# Minibinder mutations against a DUF4065 domain-containing protein

The target is a DUF4065 domain-containing protein from Lactobacillaceae, and the sequence used may represent a single domain of it. The site considered here spans helical residues (N30, L31, R67, D68, Y70, Y71, N74, D75), strand residues (L88, F93, F95) and loop residues including T29, W60, Y62, G77, A78, M90, E91 and H146.

Target sequence: MDNRNYSWDPNAVANYIVDYANENGKTLTNLKLQKVLYFLQAAFLVEHDSTLMDIKFSRWQYGPVSRDVYYNFNDRGALPIKEKTSVLNMENFSFSVPTLEKVPNDVEGDLNRYIDSLLAFSASDLVKATHSQALWADYQDDIAKHMAPEYTDEEIRNYFNNHKEDRIWI

The binder is a 71-residue minibinder with two helices joined by a long, acidic loop.

Starting sequence: MISPETKKKIKEIFKKLQEMSFEIDEYYFPDPPSPNDDDDDDDVEVLKILHSIVSFSKSLLKYVVKYLSQL

A model of the two together, with the target as the first chain:
């Protein structure tokens, strides 16, 4: 058993998904991207006993959202994402394209397999899947009031350990 | 070269734009909603306009920083 722990930049993973979707002719919007990121983190928590990303998810009306990644892609509105995001480094005022680097071959193979499975779903299907989970559904009143807490990694891990039928990345 | 004072101001403006974007987008998603007939019309249209203003301002500030970094 490999005891490695991962904590990649979620913007780099998001850009990896953009490349994967483009290369495979799949449509990707900011809404769909957020759901794919959520299910990828879940997959790693339960299949690899590790996070994939240093990421926090907020509970929004249409399911889990990483505010930081959402912000970096919100300039396309609801339109399909065709290009990766670039990020301004505020310390040296340079632009860079966050890129996923130094991923072990076995991890990259699992990542690609999960992404391929998740991209086969529509954004609407992914949203419905997250809405059916108590992790989201129990917070509906707080979500409507913009007062819902963020997901924790432990909440996500525990949910998918107890609901193996919801592991849609398989 | 951008002075340290100007860099600090630019960081502050980016932070403000980010917070404005979160406030707007948490109330309204720019993605198409499910067929629950959700467009409540005037409030949604105002929020779409505000989202566009914030997003456009963010793009302009990125461009200005890129331009100034080349001087």
């Amino acid at each position: 058993m490999d005891n490695r722990n991962y904590s990649w930049d979620p913007n780099a993973v998001a850009n990896y998904i953009v490349d994967y979707a483009n290369e495979n002719g799949k449509t990707l919007t900011n809404l769909k991207l957020q759901k794919v990121l959520y299910f990828l983190q879940a997959a790693f928590l339960v299949e690899h006993d590790s996070t994939l990303m240093d990421i926090k998810f907020s509970r929004w009306q249409y399911g889990p959202v990483s505010r930081d990644v959402y912000y970096n892609f919100n300039d396309r509105g609801a339109l399909p994402i065709k290009e990766k995001t670039s990020v301004l480094n505020m310390e040296n005022f340079s632009f860079s394209v966050p890129t996923l680097e130094k991923v072990p071959n076995d991890v990259e193979g699992d990542l690609n397999r999960y992404i391929d499975s998740l991209l086969a779903f529509s954004a609407s299907d992914l949203v419905k899947a997250t809405h059916s989970q108590a992790l989201w559904a129990d917070y509906q009143d707080d979500i409507a009031k913009h007062m819902a807490p963020e997901y924790t990694d432990e909440e996500i891990r525990n949910y998918f350990n107890n609901h193996k039928e919801d592991r849609i990345w398989i | 070269m951008i002075s340290p004072e100007t860099k600090k101001k630019i960081k502050e403006i980016f932070k403000k734009l980010q917070e404005m974007s979160f406030e707007i987008d948490e109330y309204y998603f720019p993605d198409p909603p499910s067929p629950n007939d959700d467009d409540d019309d005037d409030d949604v249209e105002v929020l779409k306009i505000l989202h566009s203003i914030v997003s456009f301002s963010k793009s302009l500030l990125k461009y200005v920083v890129k331009y100034l970094s080349q001087l």

All structures and binding effects described here come from computation, not from experiment. Each mutant is built on the best design so far and compared with it. The comparison begins with the starting design, which has no reliably modelled position on the target.

## The first helix and the adjoining loop

The mutant carrying I10H and E26R, both in the binder's first helix, is predicted to bind more weakly than the starting design. It replaces a hydrophobic side chain with a more polar ring and reverses a charge. Neither design docks convincingly, so contacts cannot explain the difference.

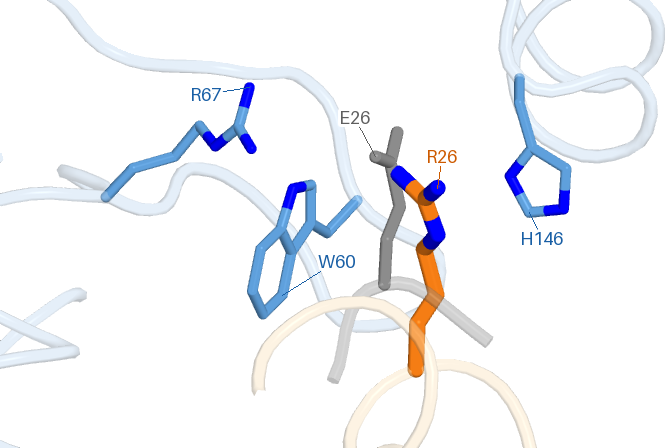
E26R is shown with target W60, R67 and H146, with the old side chain in gray, the new one in orange and target residues in blue. Dashes in these pictures mark polar contacts in a single prediction; a bond that most other predictions lack is treated as absent in the text.

Judged against the starting design, F22H with Y27I confers diminished predicted binding. Two aromatic residues of the first helix give way to a smaller polar ring and a branched aliphatic group. The binder's placement stays uncertain, and no particular interaction can be blamed.

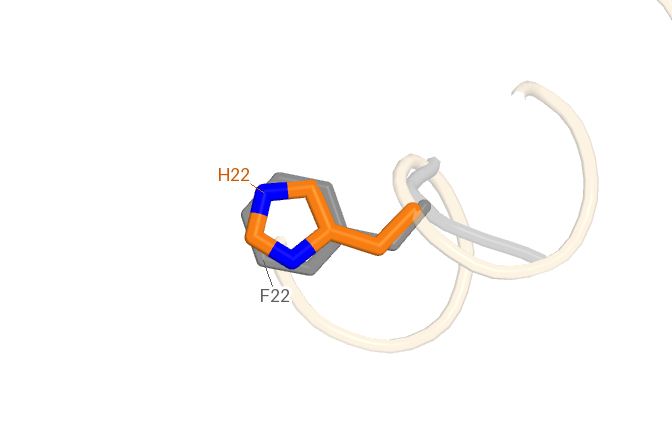
F22H is shown with the old binder laid onto the new pose and no target residue close enough to draw.

Combining Q18V in the first helix with P33M in the loop also hurts predicted binding. Valine removes a polar amide, and methionine lifts the backbone restraint of proline, but the model offers no dependable interface in which to assess either.

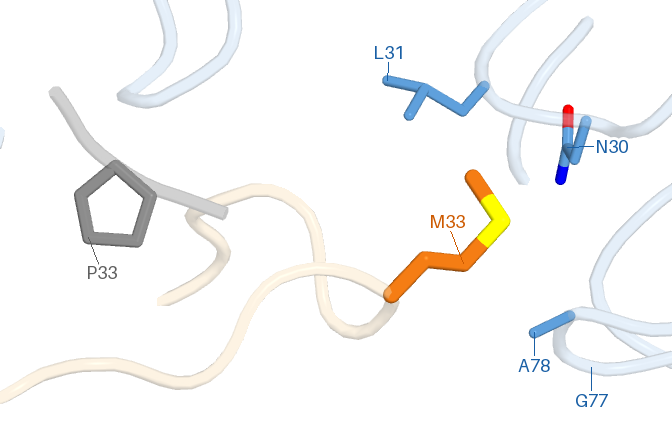
P33M is shown with target N30, L31, G77 and A78, with the old binder laid onto the new pose.

The F14M and E26A mutant is expected to bind more weakly than the starting design. These first-helix mutations remove an aromatic ring and a negative charge. With the complex still poorly defined, the cause is unresolved.

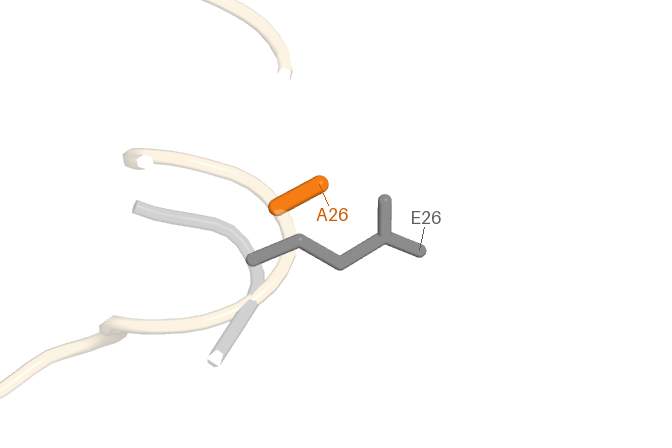
E26A is shown with the old binder laid onto the new pose and no target residue near enough to appear.

Relative to the starting design, F22K with P30I lowers computed binding. The first helix gains a positive charge in place of a phenyl ring, and the loop loses a proline. Again there are no trustworthy contacts to interpret.

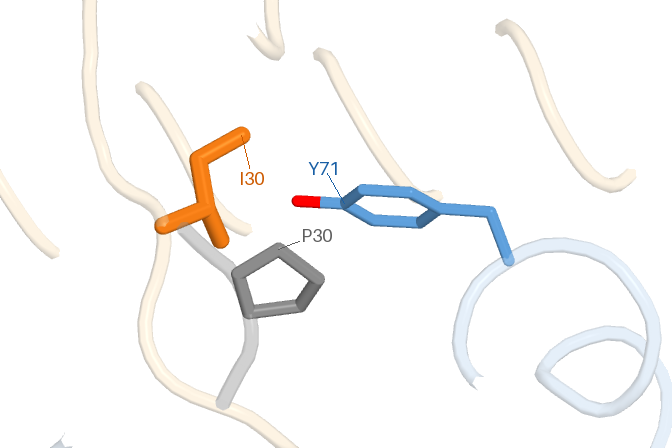
P30I is shown with target Y71, with the old binder laid onto the new pose.

Pairing E26D with F29W neither helps nor hurts predicted binding appreciably. Both preserve chemical character, shortening an acid in the first helix and enlarging an aromatic residue in the loop. No clear binding mode emerges, and the starting design remains the best design so far.

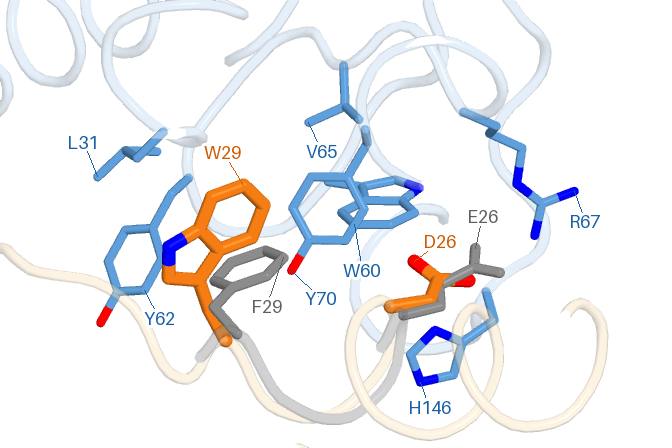
F29W and E26D are shown with nearby target residues, including L31, W60, Y62, R67, Y70 and H146.

## The second helix and the target's strands

The mutant carrying S55V and V65I, both in the binder's second helix, is predicted to bind more strongly than the starting design. The binder now adopts a defined position. Its V55 rests against target N74 and D75, while its I65 meets target L88, F93 and F95.

Isoleucine is a methylene group larger than valine and plausibly fills this hydrophobic patch better. Valine at 55 replaces a hydroxyl-bearing side chain with more nonpolar surface. Their separate contributions are unknown, and both are carried forward.

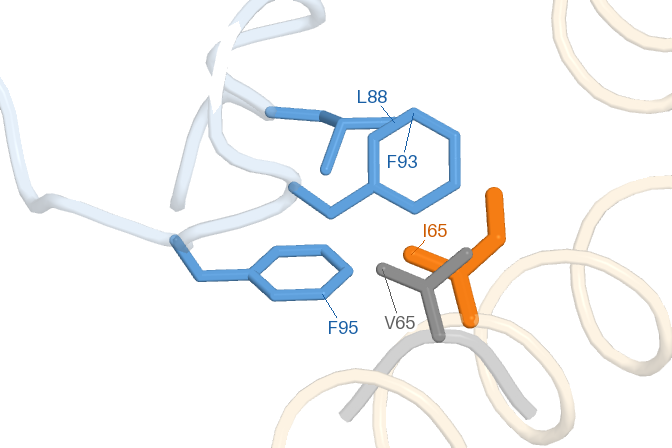
V65I is shown with target L88, F93 and F95.

## Contacts around target Y71 and the binder's loop

Judged against the best design so far, F14Y with D31E confers essentially no change in predicted binding. In the first helix, binder F14 contacts target M90, and tyrosine extends this to Y71 and L88. In the loop, binder D31 only grazes target Y62 and A78, whereas the longer glutamate lies against target L31. The added contact brings no net benefit, and the pair is not retained.

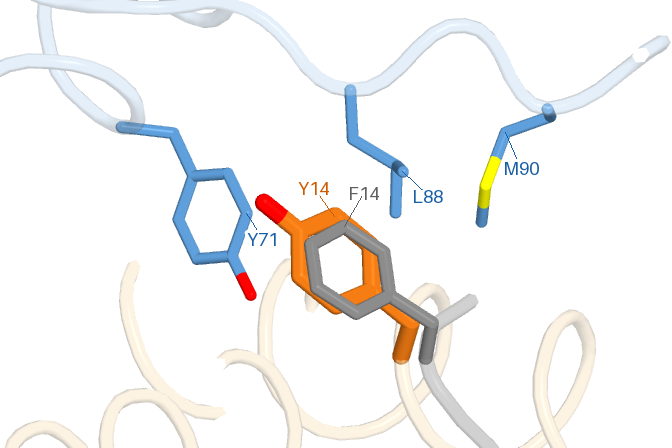
F14Y is shown with target Y71, L88 and M90.

Combining F14Y with Q18R helps predicted binding. Binder Y14 again reaches target Y71, L88 and M90. One helical turn away, binder Q18 lies against target Y71, and arginine keeps that contact while forming a salt bridge with target D68. Elsewhere, binder F22 gains contact with target W60, and binder D31 settles against target A78.

Arginine suits a spot where an aromatic ring adjoins an acid, since its long chain can lie along one while its charged tip pairs with the other. The preceding mutant also contains F14Y, which points to Q18R as the likelier source of the gain, although neither is tested alone. Both are kept.

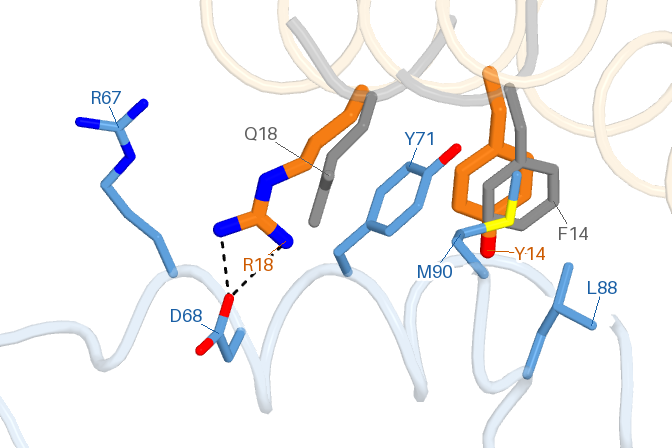
F14Y and Q18R are shown with target R67, D68, Y71, L88 and M90.

The mutant carrying F29M and P32A in the loop and S69K in the second helix is expected to bind more strongly than the best design so far. Binder M29 retains the phenylalanine's contacts with target W60, Y62 and Y70 but gives up L31. Binder P32 only brushes target A78, whereas alanine sits against target Y62. Binder K69 exchanges serine's marginal contact with target F93 for a hydrogen bond to the backbone of target N92.

The surrounding interface also shifts. Binder F22 moves from target W60 to D68, binder D25 switches its hydrogen bond from target Y70 to N74, and binder Y14 loses target Y71. Binder D31 gains a hydrogen bond to the backbone of target N30. A more flexible loop may seat better here, but no single mutation can be credited. All three are carried forward.

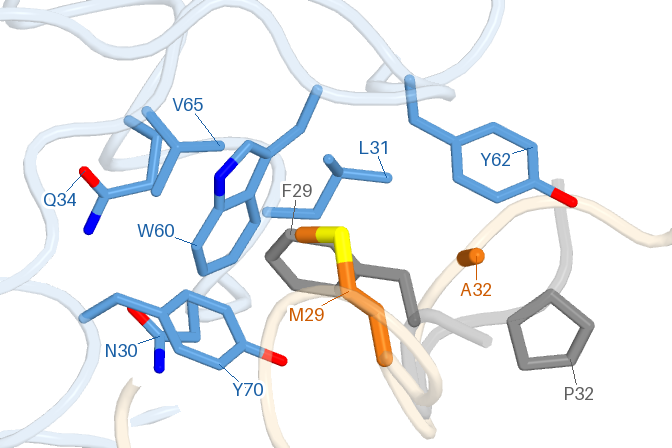
F29M and P32A are shown with nearby target residues, including N30, L31, W60, Y62 and Y70.

Against this new best design, the loop mutations D31V and D37W diminish computed binding. Binder D31 hydrogen-bonds to target T29 and to the backbone of N30 and L31. Valine cannot make these side-chain bonds and instead lies against target G77 and A78. Binder D37 has no persistent partner, while tryptophan forms a hydrogen bond with target Y62. Contacts of binder F22 with target D68 and binder P33 with target Y62 are also lost.

A carboxylate is well suited to backbone amide groups, so its removal probably outweighs the new bond, though D37W may itself disturb the loop. Neither mutation is kept.

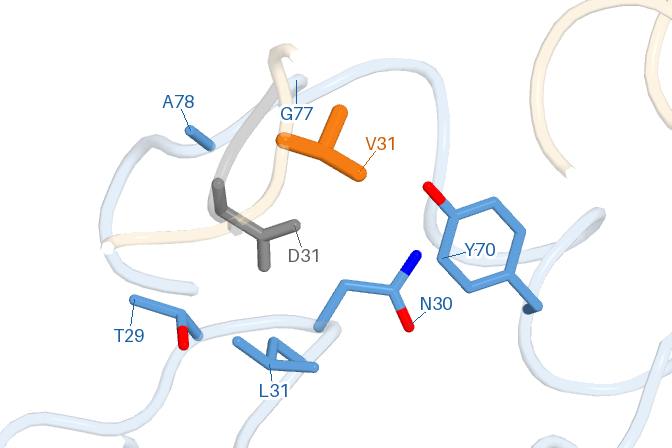
D31V is shown with target T29, N30, L31, Y70, G77 and A78.

## The edges of the interface

Introducing K11R and Y27Q into the first helix helps predicted binding. Binder K11 lies against target M90 and F93 and hydrogen-bonds to the M90 backbone. Arginine preserves all of this and also bonds to the backbone of target E91, consistent with a guanidinium group's ability to span neighboring carbonyls. At the other end of the helix, binder Q27 contacts target H146 just as tyrosine does. The visible gain is at position 11, but a contribution from Y27Q cannot be excluded. Both are retained.

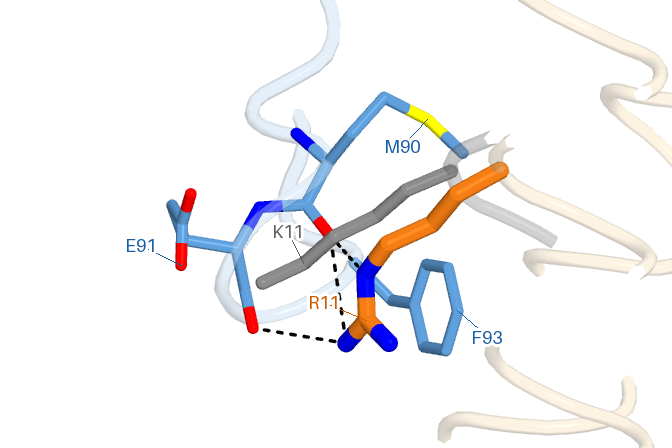
K11R is shown with target M90, E91 and F93.

The Q27E and D31E mutant is predicted to bind about as strongly as the best design so far. Binder E27 adds a hydrogen bond to its contact with target H146. Binder E31 keeps the aspartate's bonds to the backbone of target N30 and L31, and bonds to target T29 instead of Y70. This suggests that either acid can serve at 31. The extra bond at 27 yields no evident gain, and the pair is set aside.

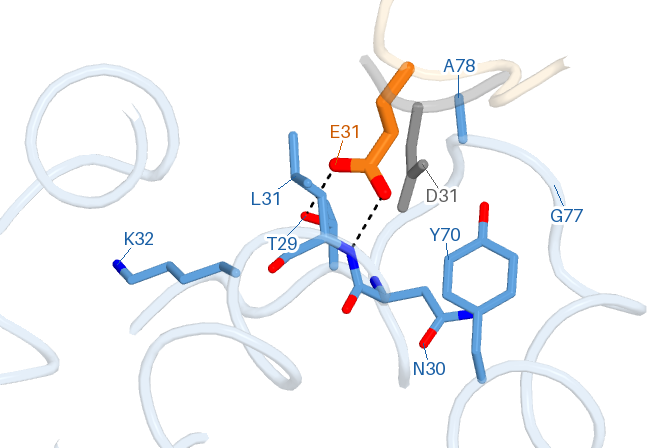
D31E is shown with nearby target residues, including T29, N30, L31, Y70 and A78.

## The helical contact face

Compared with the best design so far, F22Y with K69W leaves modelled binding about the same. In the first helix, binder Y22 contacts target R67, D68 and Y71 as phenylalanine does, with no new bond from its hydroxyl. In the second, binder K69 is by now only skimming target F93, and tryptophan makes fuller contact. However, binder I10 loses F93, so one contact may simply displace another. Binder K62 also gains a hydrogen bond to the backbone of target S86. Neither mutation is carried forward.

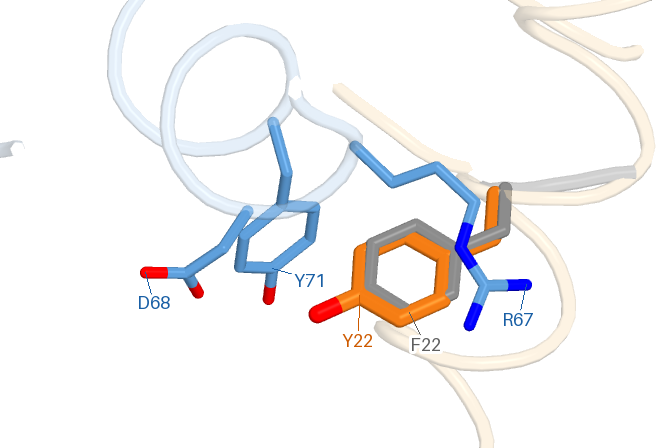
F22Y is shown with target R67, D68 and Y71.

Combining S21T in the first helix with I65V in the second severely hurts predicted binding. Binder T21 still touches target Y71 but lacks serine's hydrogen bond to target N74. Binder V65 keeps target L88, F93 and F95 but no longer reaches M90. Elsewhere, binder F22 shifts from target D68 to W60, D25 bonds to target Y70 instead of N74, D31 loses its bond to target Y70, and Y14 regains target Y71.

Threonine's extra methyl may misalign the hydroxyl, and valine may underfill the hydrophobic patch. The latter agrees with the earlier gain involving V65I, although position 65 never changes alone. Both mutations are discarded.

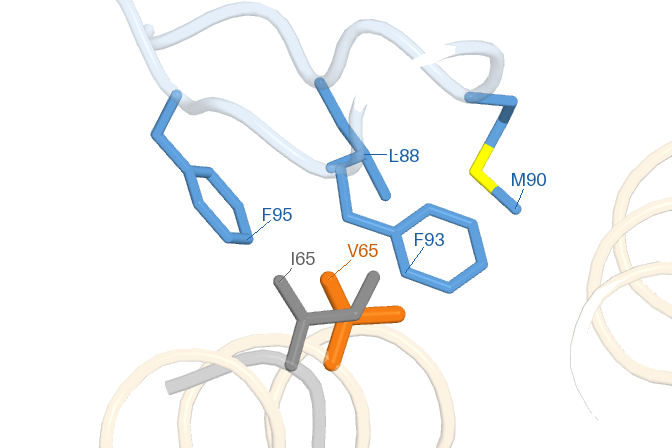
I65V is shown with target L88, M90, F93 and F95.

## The resulting design and the target's preferences

The best design overall carries K11R, F14Y, Q18R, Y27Q, F29M, P32A, S55V, V65I and S69K. It is predicted to bind far better than the starting design, with a confidently modelled interface.

Final sequence: MISPETKKKIREIYKKLREMSFEIDEQYMPDAPSPNDDDDDDDVEVLKILHSIVVFSKSLLKYVIKYLKQL

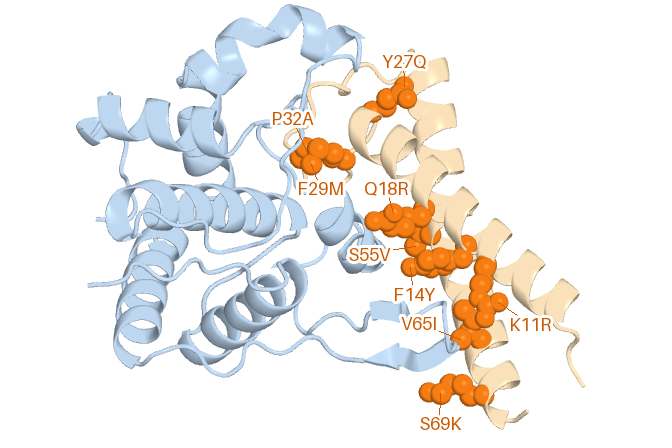
The final complex is shown with the target in pale blue, the binder in pale orange and side chains that differ from the start as orange spheres.

The predictions favor hydrophobic coverage of target L88, M90, F93 and F95, with isoleucine at binder position 65 supported by I10, Y14 and L68. They favor arginine at 11 for the target's M90 and E91 backbone, and at 18 for target D68. Near target Y71, N74 and D75, the preferred binder has serine at 21 and aspartate at 25 for hydrogen bonding, an aromatic ring at 22 and valine at 55. In the loop, methionine at 29 and alanine at 32 sit against the target's aromatic cluster of W60, Y62 and Y70, while an acid at 31 engages the target's N30 and L31 backbone.

The predictions argue against replacing that acid with a nonpolar residue, shortening I65 or adding a branch at 21, though each inference rests on paired mutations. Extra bulk at 69 and an added hydrogen bond at 27 show no expected advantage in the combinations tried.